# Fitting a helical minibinder to a Bacillus Bro-N domain-containing protein

The surface this binder covered ran from a loop bearing a serine and a glutamate, past a tryptophan on a strand, to a short helix with exposed leucines. It belonged to a Bro-N domain-containing protein from Bacillus, and the 78-residue minibinder met it with its first and third helices.

The target sequence: MYNEYRIKEVGKPTIYLADRGMKRHITDPDTYNRIFKNQDGILTFRSLYTIQNGRSIDQDMRLVRFEKGSELYFLDKDATGKPMKRWITSLSILNKYVFHTKWRVLQNS

The starting binder: MKPLDDMDAQELIERNEEIAEMVRARDPNARRETRRLARAVRRFLKRAKRRGRGQDAYEAKLLLILLRAFLDRIKERQ

Computed backbone of the complex, before any changes:
């Protein structure tokens, strides 16, 4: 299981994020570069056909914290497209996503 | 478990993950263990800065941010 790794197929340019048993297409280079520092640590496979597709990672996904909070989140969407936030609690996870994006500060409601 | 002050960066990261699970599960020892790790990480950061270990210092600073969030979450749940 390769969850939280970036994965790709040999000879193809498409990069995915492995997440909860699915492969999630990272839709464009700007999205990739906003979330990940570089291409180090991408796992390459002969085929990813057997891994189910999940929701793509696009311009709506980003790393955030709230103005009056200390918690770090990845803004995401659930299977139905509803906004959700995933609390980031592990440096191992942060290192796999690799930050050089600024944390967007969101105003508390 | 080996003393926290003898841990390297990877071992401290692994301890962070163990404590994160305690926080999610509302383990009654989560606050104490978070504070113990935070103190050890602050000492590790000091050593890393003295030794010119930039990557270790950077990771220690990130760990402290995560551990602060644990303490805030535990307090909020009260």
């Amino acid at each position: 299981m390769y969850n939280e790794y970036r994965i790709k197929e040999v000879g193809k340019p498409t990069i995915y994020l492995a997440d909860r048993g699915m492969k999630r297409h990272i839709t464009d280079p700007d999205t990739y570069n906003r979330i990940f520092k570089n291409q180090d640590g991408i796992l390459t496979f002969r085929s990813l056909y057997t891994i189910q597709n999940g929701r793509s990672i696009d311009q709506d996904m980003r790393l955030v914290r709230f103005e009056k909070g200390s918690e770090l989140y990845f803004l995401d969407k659930d299977a139905t497209g509803k906004p959700m936030k995933r609390w980031i609690t592990s440096l191992s996870i942060l290192n796999k996503y690799v930050f050089h994006t600024k944390w967007r500060v969101l105003q508390n409601s | 478990m080996k003393p926290l002050d003898d841990m390297d960066a990877q071992e401290l990261i692994e301890r962070n993950e163990e404590i994160a699970e305690m926080v999610r599960a509302r383990d009654p020892n989560a606050r104490r263990e978070t504070r113990r790790l935070a103190r050890a990480v602050r000492r590790f950061l000091k050593r890393a800065k003295r030794r010119g270990r930039g990557q270790d210092a950077y990771e220690a600073k990130l760990l402290l941010i995560l551990l602060r969030a644990f303490l805030d979450r535990i307090k909020e749940r009260q």

Every structure and binding effect described here was predicted by computation, and none was measured.

In the starting model, the binder's I13, E59, L62, L63 and L66 gathered around target L91, while its V23, F70 and R73 lay against target W87. A script chose the swaps, and each mutant was built on and compared with the incumbent, the best design up to that point.

## The target's S70 and N95

For D72N, predicted affinity was lower than that of the starting design. The aspartate, on the binder's third helix, had made a hydrogen bond to target S70, whereas the asparagine only grazed S70 and E71. The two side chains are similar in size, so the charged carboxylate was probably the better partner for the serine hydroxyl.

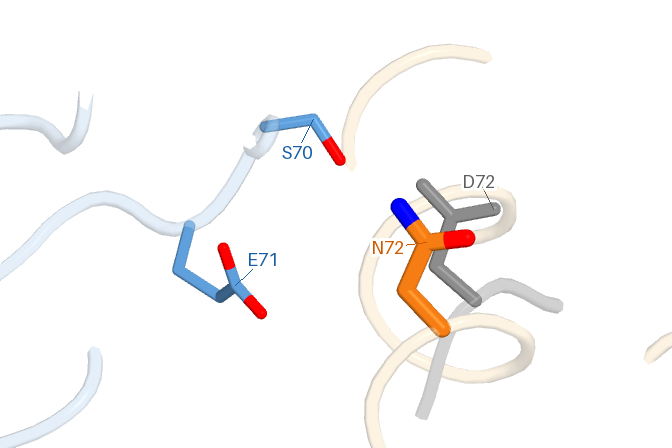
D72N beside target S70 and E71, with the old side chain in gray, the new one in orange and target residues in blue. Dashes in these pictures mark polar contacts in a single prediction; some don't hold up in repeat predictions, and the text doesn't count them.

E59Q gave a likely better binder than the incumbent. At the other end of the third helix, the glutamine kept the glutamate's contact with target L91 and added a hydrogen bond to target N95, although binder L66 lost touch with target T89. A neutral amide can both donate and accept hydrogen bonds, and may be easier to place beside a leucine than a charge is. This mutant became the incumbent.

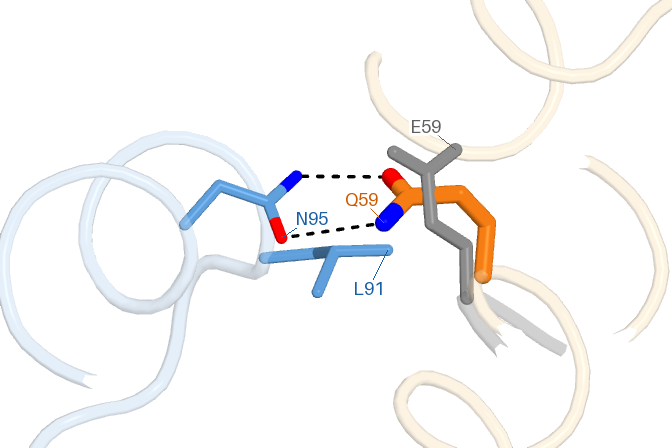
E59Q with target L91 and N95.

## The patch around target L91

As a variant of the incumbent, R24K+L62R+L66F+R73D was predicted to bind far more weakly, and it could not be placed reliably on the target. Binder L62 and L66 had both rested against target L91 and L94, R24 had hydrogen-bonded to target T89 and the W87 backbone, and R73 had formed a salt bridge with target E71. A charge in the greasy patch and an acid facing an acid were both plausible liabilities, but their effects could not be separated.

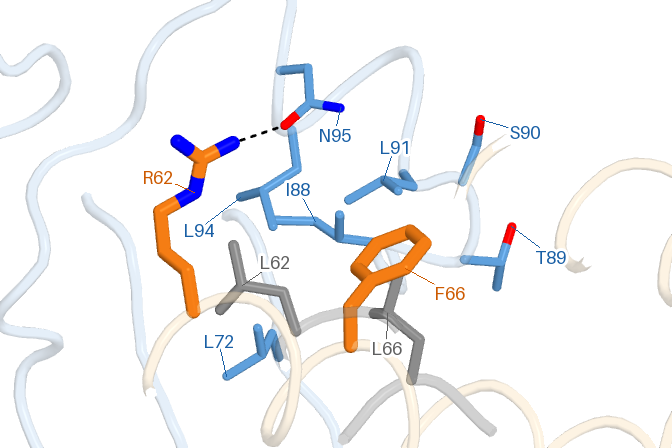
L66F and L62R with target L72, I88, T89, S90, L91, L94 and N95.

In the L66F mutant, modelled recognition of the target was far poorer. The ring kept the leucine's contacts with target S90, L91 and L94 and also reached I88 and T89, while new contacts appeared elsewhere, including with target T101. However, the binder's N16 and R24 lost hydrogen bonds to the target backbone at T89 and W87, and its V23 left W87. The bulkier side chain seems to have shifted the first helix out of position.

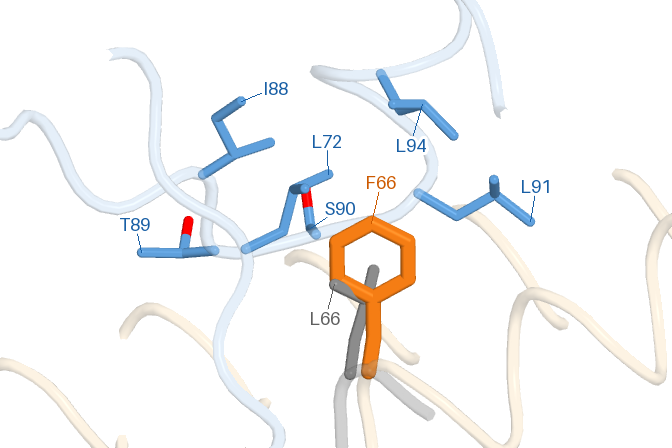
L66F with target L72, I88, T89, S90, L91 and L94.

Next came Q59E+I65V+L66F+D72E, for which predicted binding worsened sharply and no dependable complex emerged. It undid the glutamine that bonded to target N95 and repeated the costly phenylalanine, which together might have been enough. That left little to learn about shortening binder I65, which had skimmed target S70 and L72, or lengthening binder D72 beside the same serine.

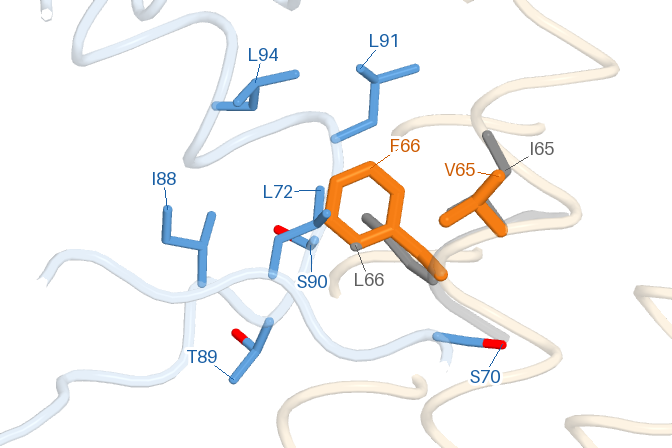
L66F and I65V with target S70, L72, I88, T89, S90, L91 and L94.

## Along the target's W87 to S92

The I13V+A20V+R68H+F70Y mutant was likely much looser than the incumbent. Binder V20 settled against target T89, H68 made a backbone hydrogen bond with target S70, and Y70 bonded to the backbone of target T89. Meanwhile V13 only brushed target L91, where isoleucine had covered L91 and S92. The binder's N16, V23 and R24 lost the same contacts as with L66F, so the new interactions may have come at the expense of the first helix's fit.

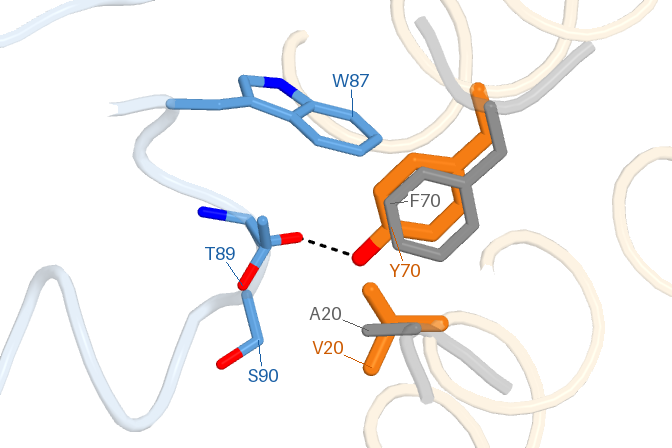
F70Y and A20V with target W87, T89 and S90.

With F70Y alone, predicted affinity was lower than the incumbent's. The ring still lay against target W87 and T89, and the tyrosine added a hydrogen bond to the T89 backbone. But binder R24 lost its bond to the W87 backbone and its close fit against T89, and binder L66 slipped off target L94. The extra hydroxyl apparently disturbed more than it contributed. This smaller setback also suggested that the other swaps had added to the previous mutant's loss.

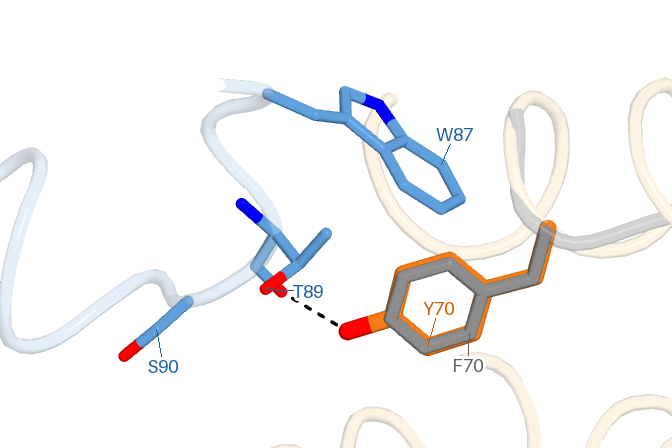
F70Y with target W87, T89 and S90.

I13L+E17K+L63R+R73T made a likely far poorer binder, with no trustworthy placement on the target. Binder I13 and L63 had both touched target L91, E17 had hydrogen-bonded to target S90, and R73 had engaged target E71, Y73 and W87. Reversing the charge at 17, putting arginine against a leucine and removing the salt bridge could each have hurt.

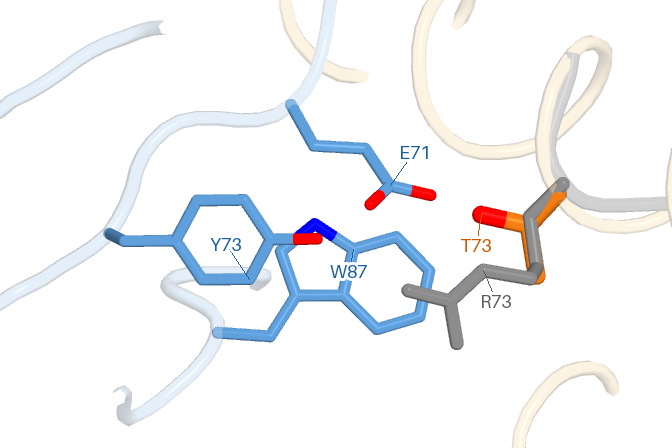
R73T, laid onto the earlier design's pose, with target E71, Y73 and W87.

Relative to the incumbent, A20L+Y58K+L62V+L66D was expected to be a far weaker binder, and its position on the target was uncertain. Binder A20 and Y58 had only lightly met target T89 and F99, respectively, while L62 and L66 covered target L91 and L94. Burying an aspartate there would be costly and valine offers less reach than leucine, though no single swap could be blamed.

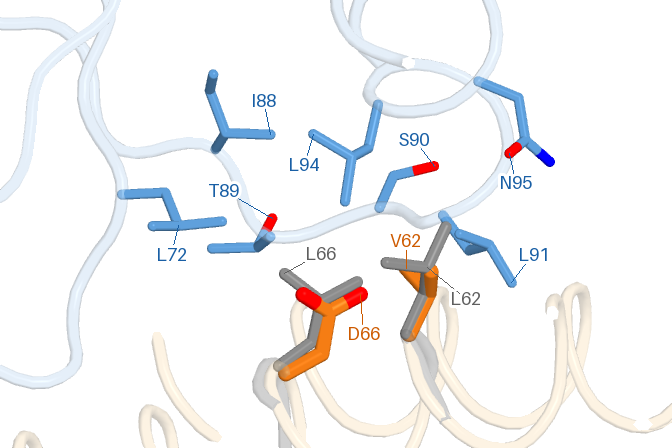
L66D and L62V, laid onto the earlier design's pose, with target L72, I88, T89, S90, L91, L94 and N95.

## The target's G69 to Y73 and the binder's first helix

In the N16E+R68K+D72E+R73K mutant, predicted recognition was far better. The longer acid at binder position 72 lay against target G69 and S70 and hydrogen-bonded to both the side chain and backbone of S70, while K68 closed in on that serine. Binder K73 kept the salt bridge to target E71 and the contact with W87, but gave up the bond to Y73. Binder E16 held the backbone of target L91 and let go of T89.

Elsewhere, binder E17 gained a bond to the backbone of target S92, I65 reached target H100, and L66 traded target S90 for T89. A closer fit to the serine loop was a plausible explanation, but no swap was tested alone. All four were carried forward in the new incumbent.

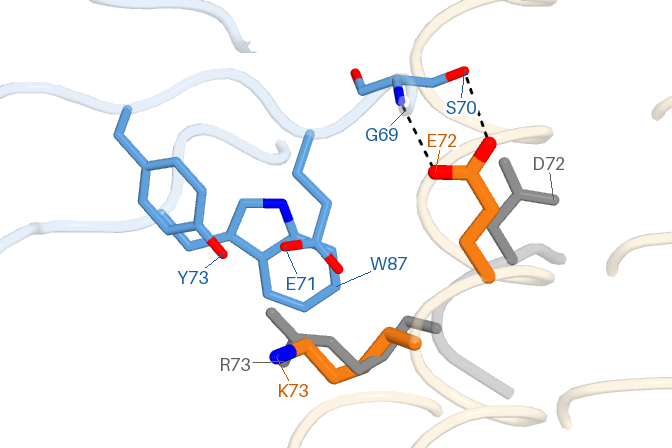
R73K and D72E with target G69, S70, E71, Y73 and W87.

The swaps E16A+V23A+I65L+K73R followed, and computed binding fell steeply, leaving no reliable model of the complex. The alanines removed the side chains that had met the backbone of target L91 and the ring of W87, and leucine reshaped the contact with target H100. Arginine at binder position 73 had paired with target E71 in earlier designs, which made it a less obvious suspect.

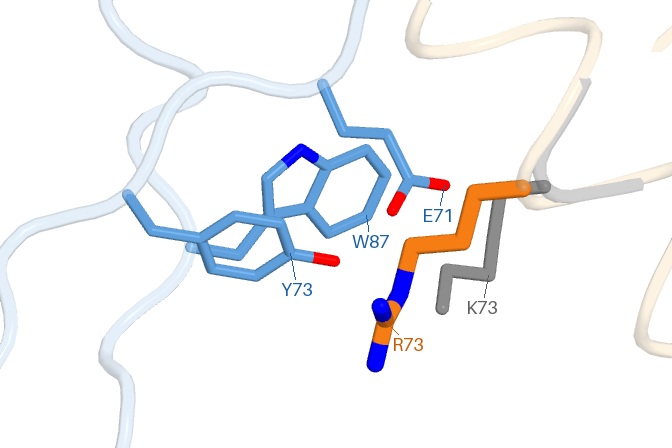
K73R, laid onto the earlier design's pose, with target E71, Y73 and W87.

E17Q+Q59W+K68S+E72N was likely far looser than the incumbent and found no convincing binding position. Binder E17 had bonded to target S90 and S92, Q59 to target N95, and K68 and E72 had both met target S70. Turning the serine-binding acids into amides echoed D72N, although the bulky tryptophan or the shortened residue 68 could also have mattered.

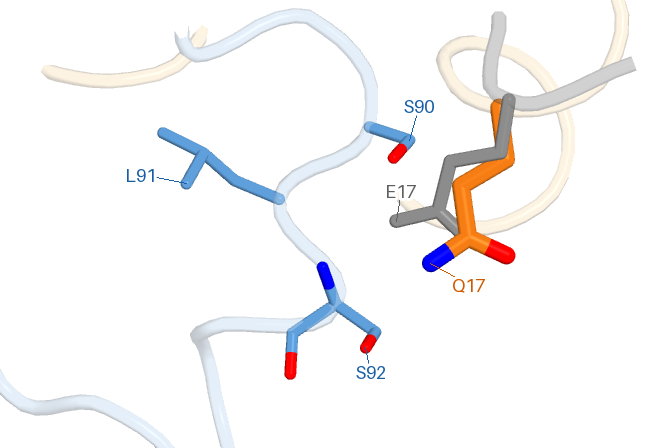
E17Q with target S90, L91 and S92.

## The target's W87, F99 and leucine-bearing helix

For F70N, predicted affinity was far lower, and this swap alone left the binder without a credible placement. The phenylalanine had covered target W87 and T89, a broad surface that a small polar amide is poorly equipped to bury. Together with F70Y, this suggested a need for a nonpolar ring of closely matched size.

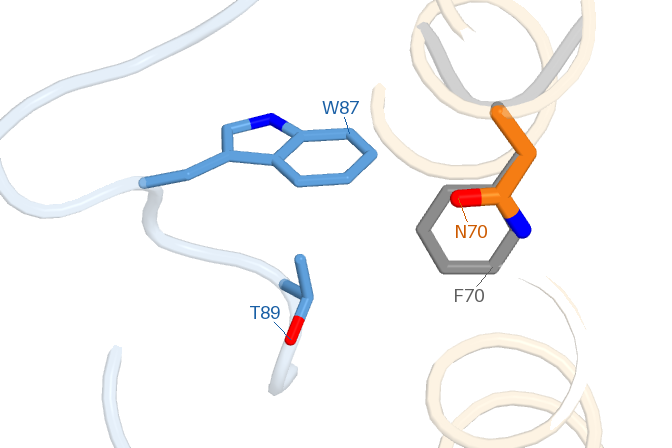
F70N, laid onto the earlier design's pose, with target W87 and T89.

Y58K produced a likely much poorer binder than the incumbent. The tyrosine had by then settled against target F99, whereas the lysine found no lasting partner. Binder L62 also lost target L94, I65 lost target H100, and E17 lost the backbone of target S92. The aromatic pairing may have steadied this whole edge of the interface.

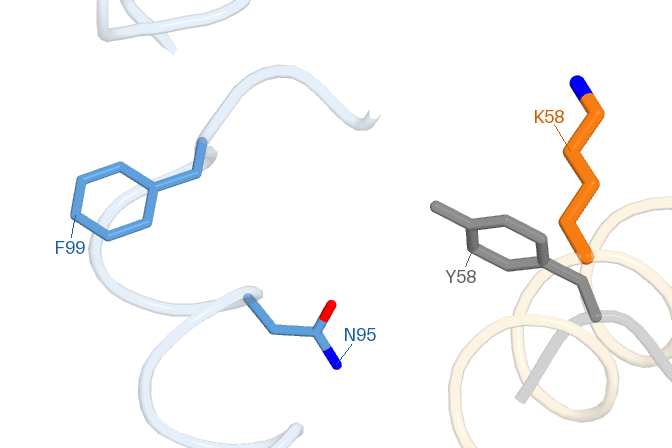
Y58K with target N95 and F99.

As a variant of the incumbent, L62I was predicted to be far weaker. Leucine had touched both target L91 and L94, but isoleucine reached only L91, and binder E17 again lost its bond to the backbone of target S92. The two residues have the same atoms, so shape was the probable cause: isoleucine branches nearer the backbone and fills a different space.

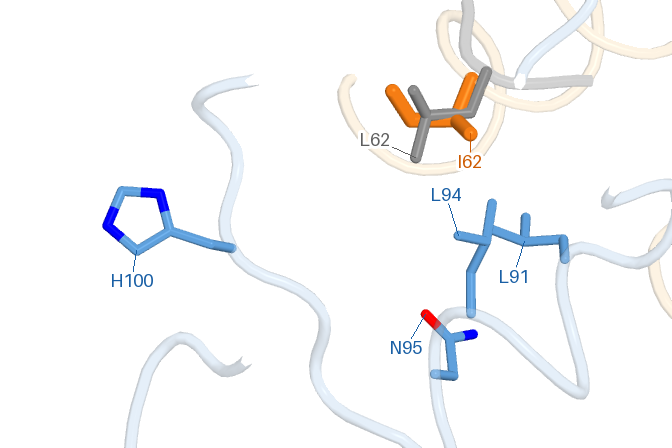
L62I with target L91, L94, N95 and H100.

In the Q59Y mutant, modelled recognition was poorer. The tyrosine leaned on target L91 but lacked the glutamine's hydrogen bond to N95, and binder E17 and R24 lost their bonds to the backbone of target S92 and W87. Like the original glutamate, it touched the leucine without engaging the asparagine, suggesting that the polar link was the more valuable interaction.

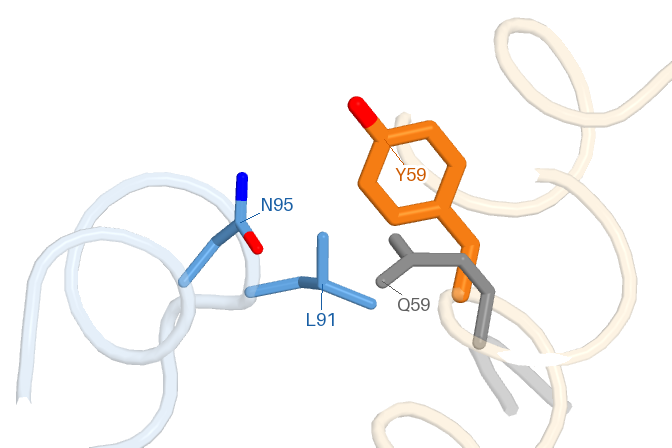
Q59Y with target L91 and N95.

With E17H+Y58W+I65M+K73N, predicted binding worsened greatly, and no dependable complex was found. The swaps replaced the acid bonded to target S90 and S92, enlarged the ring against target F99, altered the contact with target H100 and removed the charge paired with target E71. Any of them could have contributed.

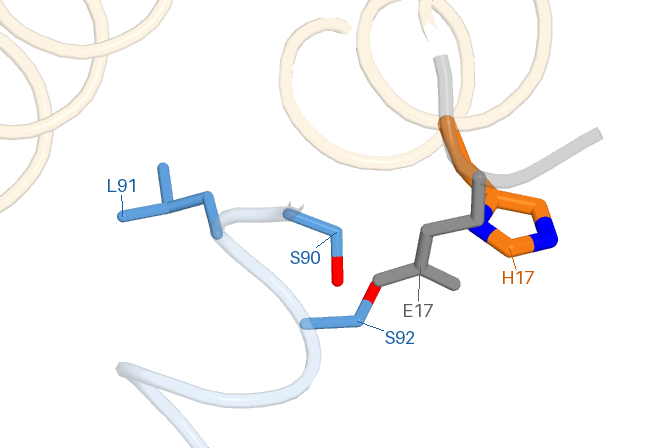
E17H with target S90, L91 and S92.

## What this surface wants from a binder

The best design overall was N16E+E59Q+R68K+D72E+R73K. It was predicted to bind far better than the starting design, and its interface was modelled with confidence.

The final sequence: MKPLDDMDAQELIEREEEIAEMVRARDPNARRETRRLARAVRRFLKRAKRRGRGQDAYQAKLLLILLKAFLEKIKERQ

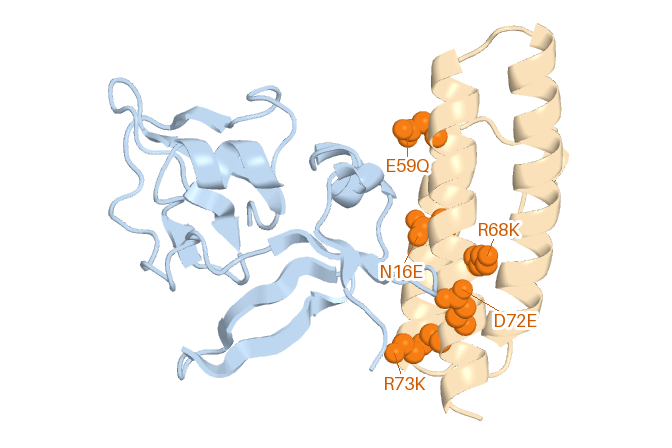
The whole final complex, with the target in pale blue, the binder in pale orange and the side chains that differ from the start as orange spheres.

The predictions favored a closely fitted nonpolar core: leucines at binder positions 62 and 66 against target L91 and L94, phenylalanine at 70 over target W87 and T89, and tyrosine at 58 against target F99. Around it, they favored glutamine at binder position 59 for target N95 and an acid at 72 for target S70.

Glutamate at 72 came as part of a favored set, with glutamate at binder position 16 and lysines at 68 and 73, the last paired with target E71. Binder E17 and R24, bonded along the target's W87 to S92 stretch, also looked worth keeping, though neither was changed alone.

The predictions argued against extra bulk at binder position 66, early branching at 62, a polar group at 70 and lysine at 58. Above all, they favored preserving the first helix's hydrogen bonds to the target backbone, since several mutants that gained a local contact while losing some of those bonds were predicted to bind more weakly.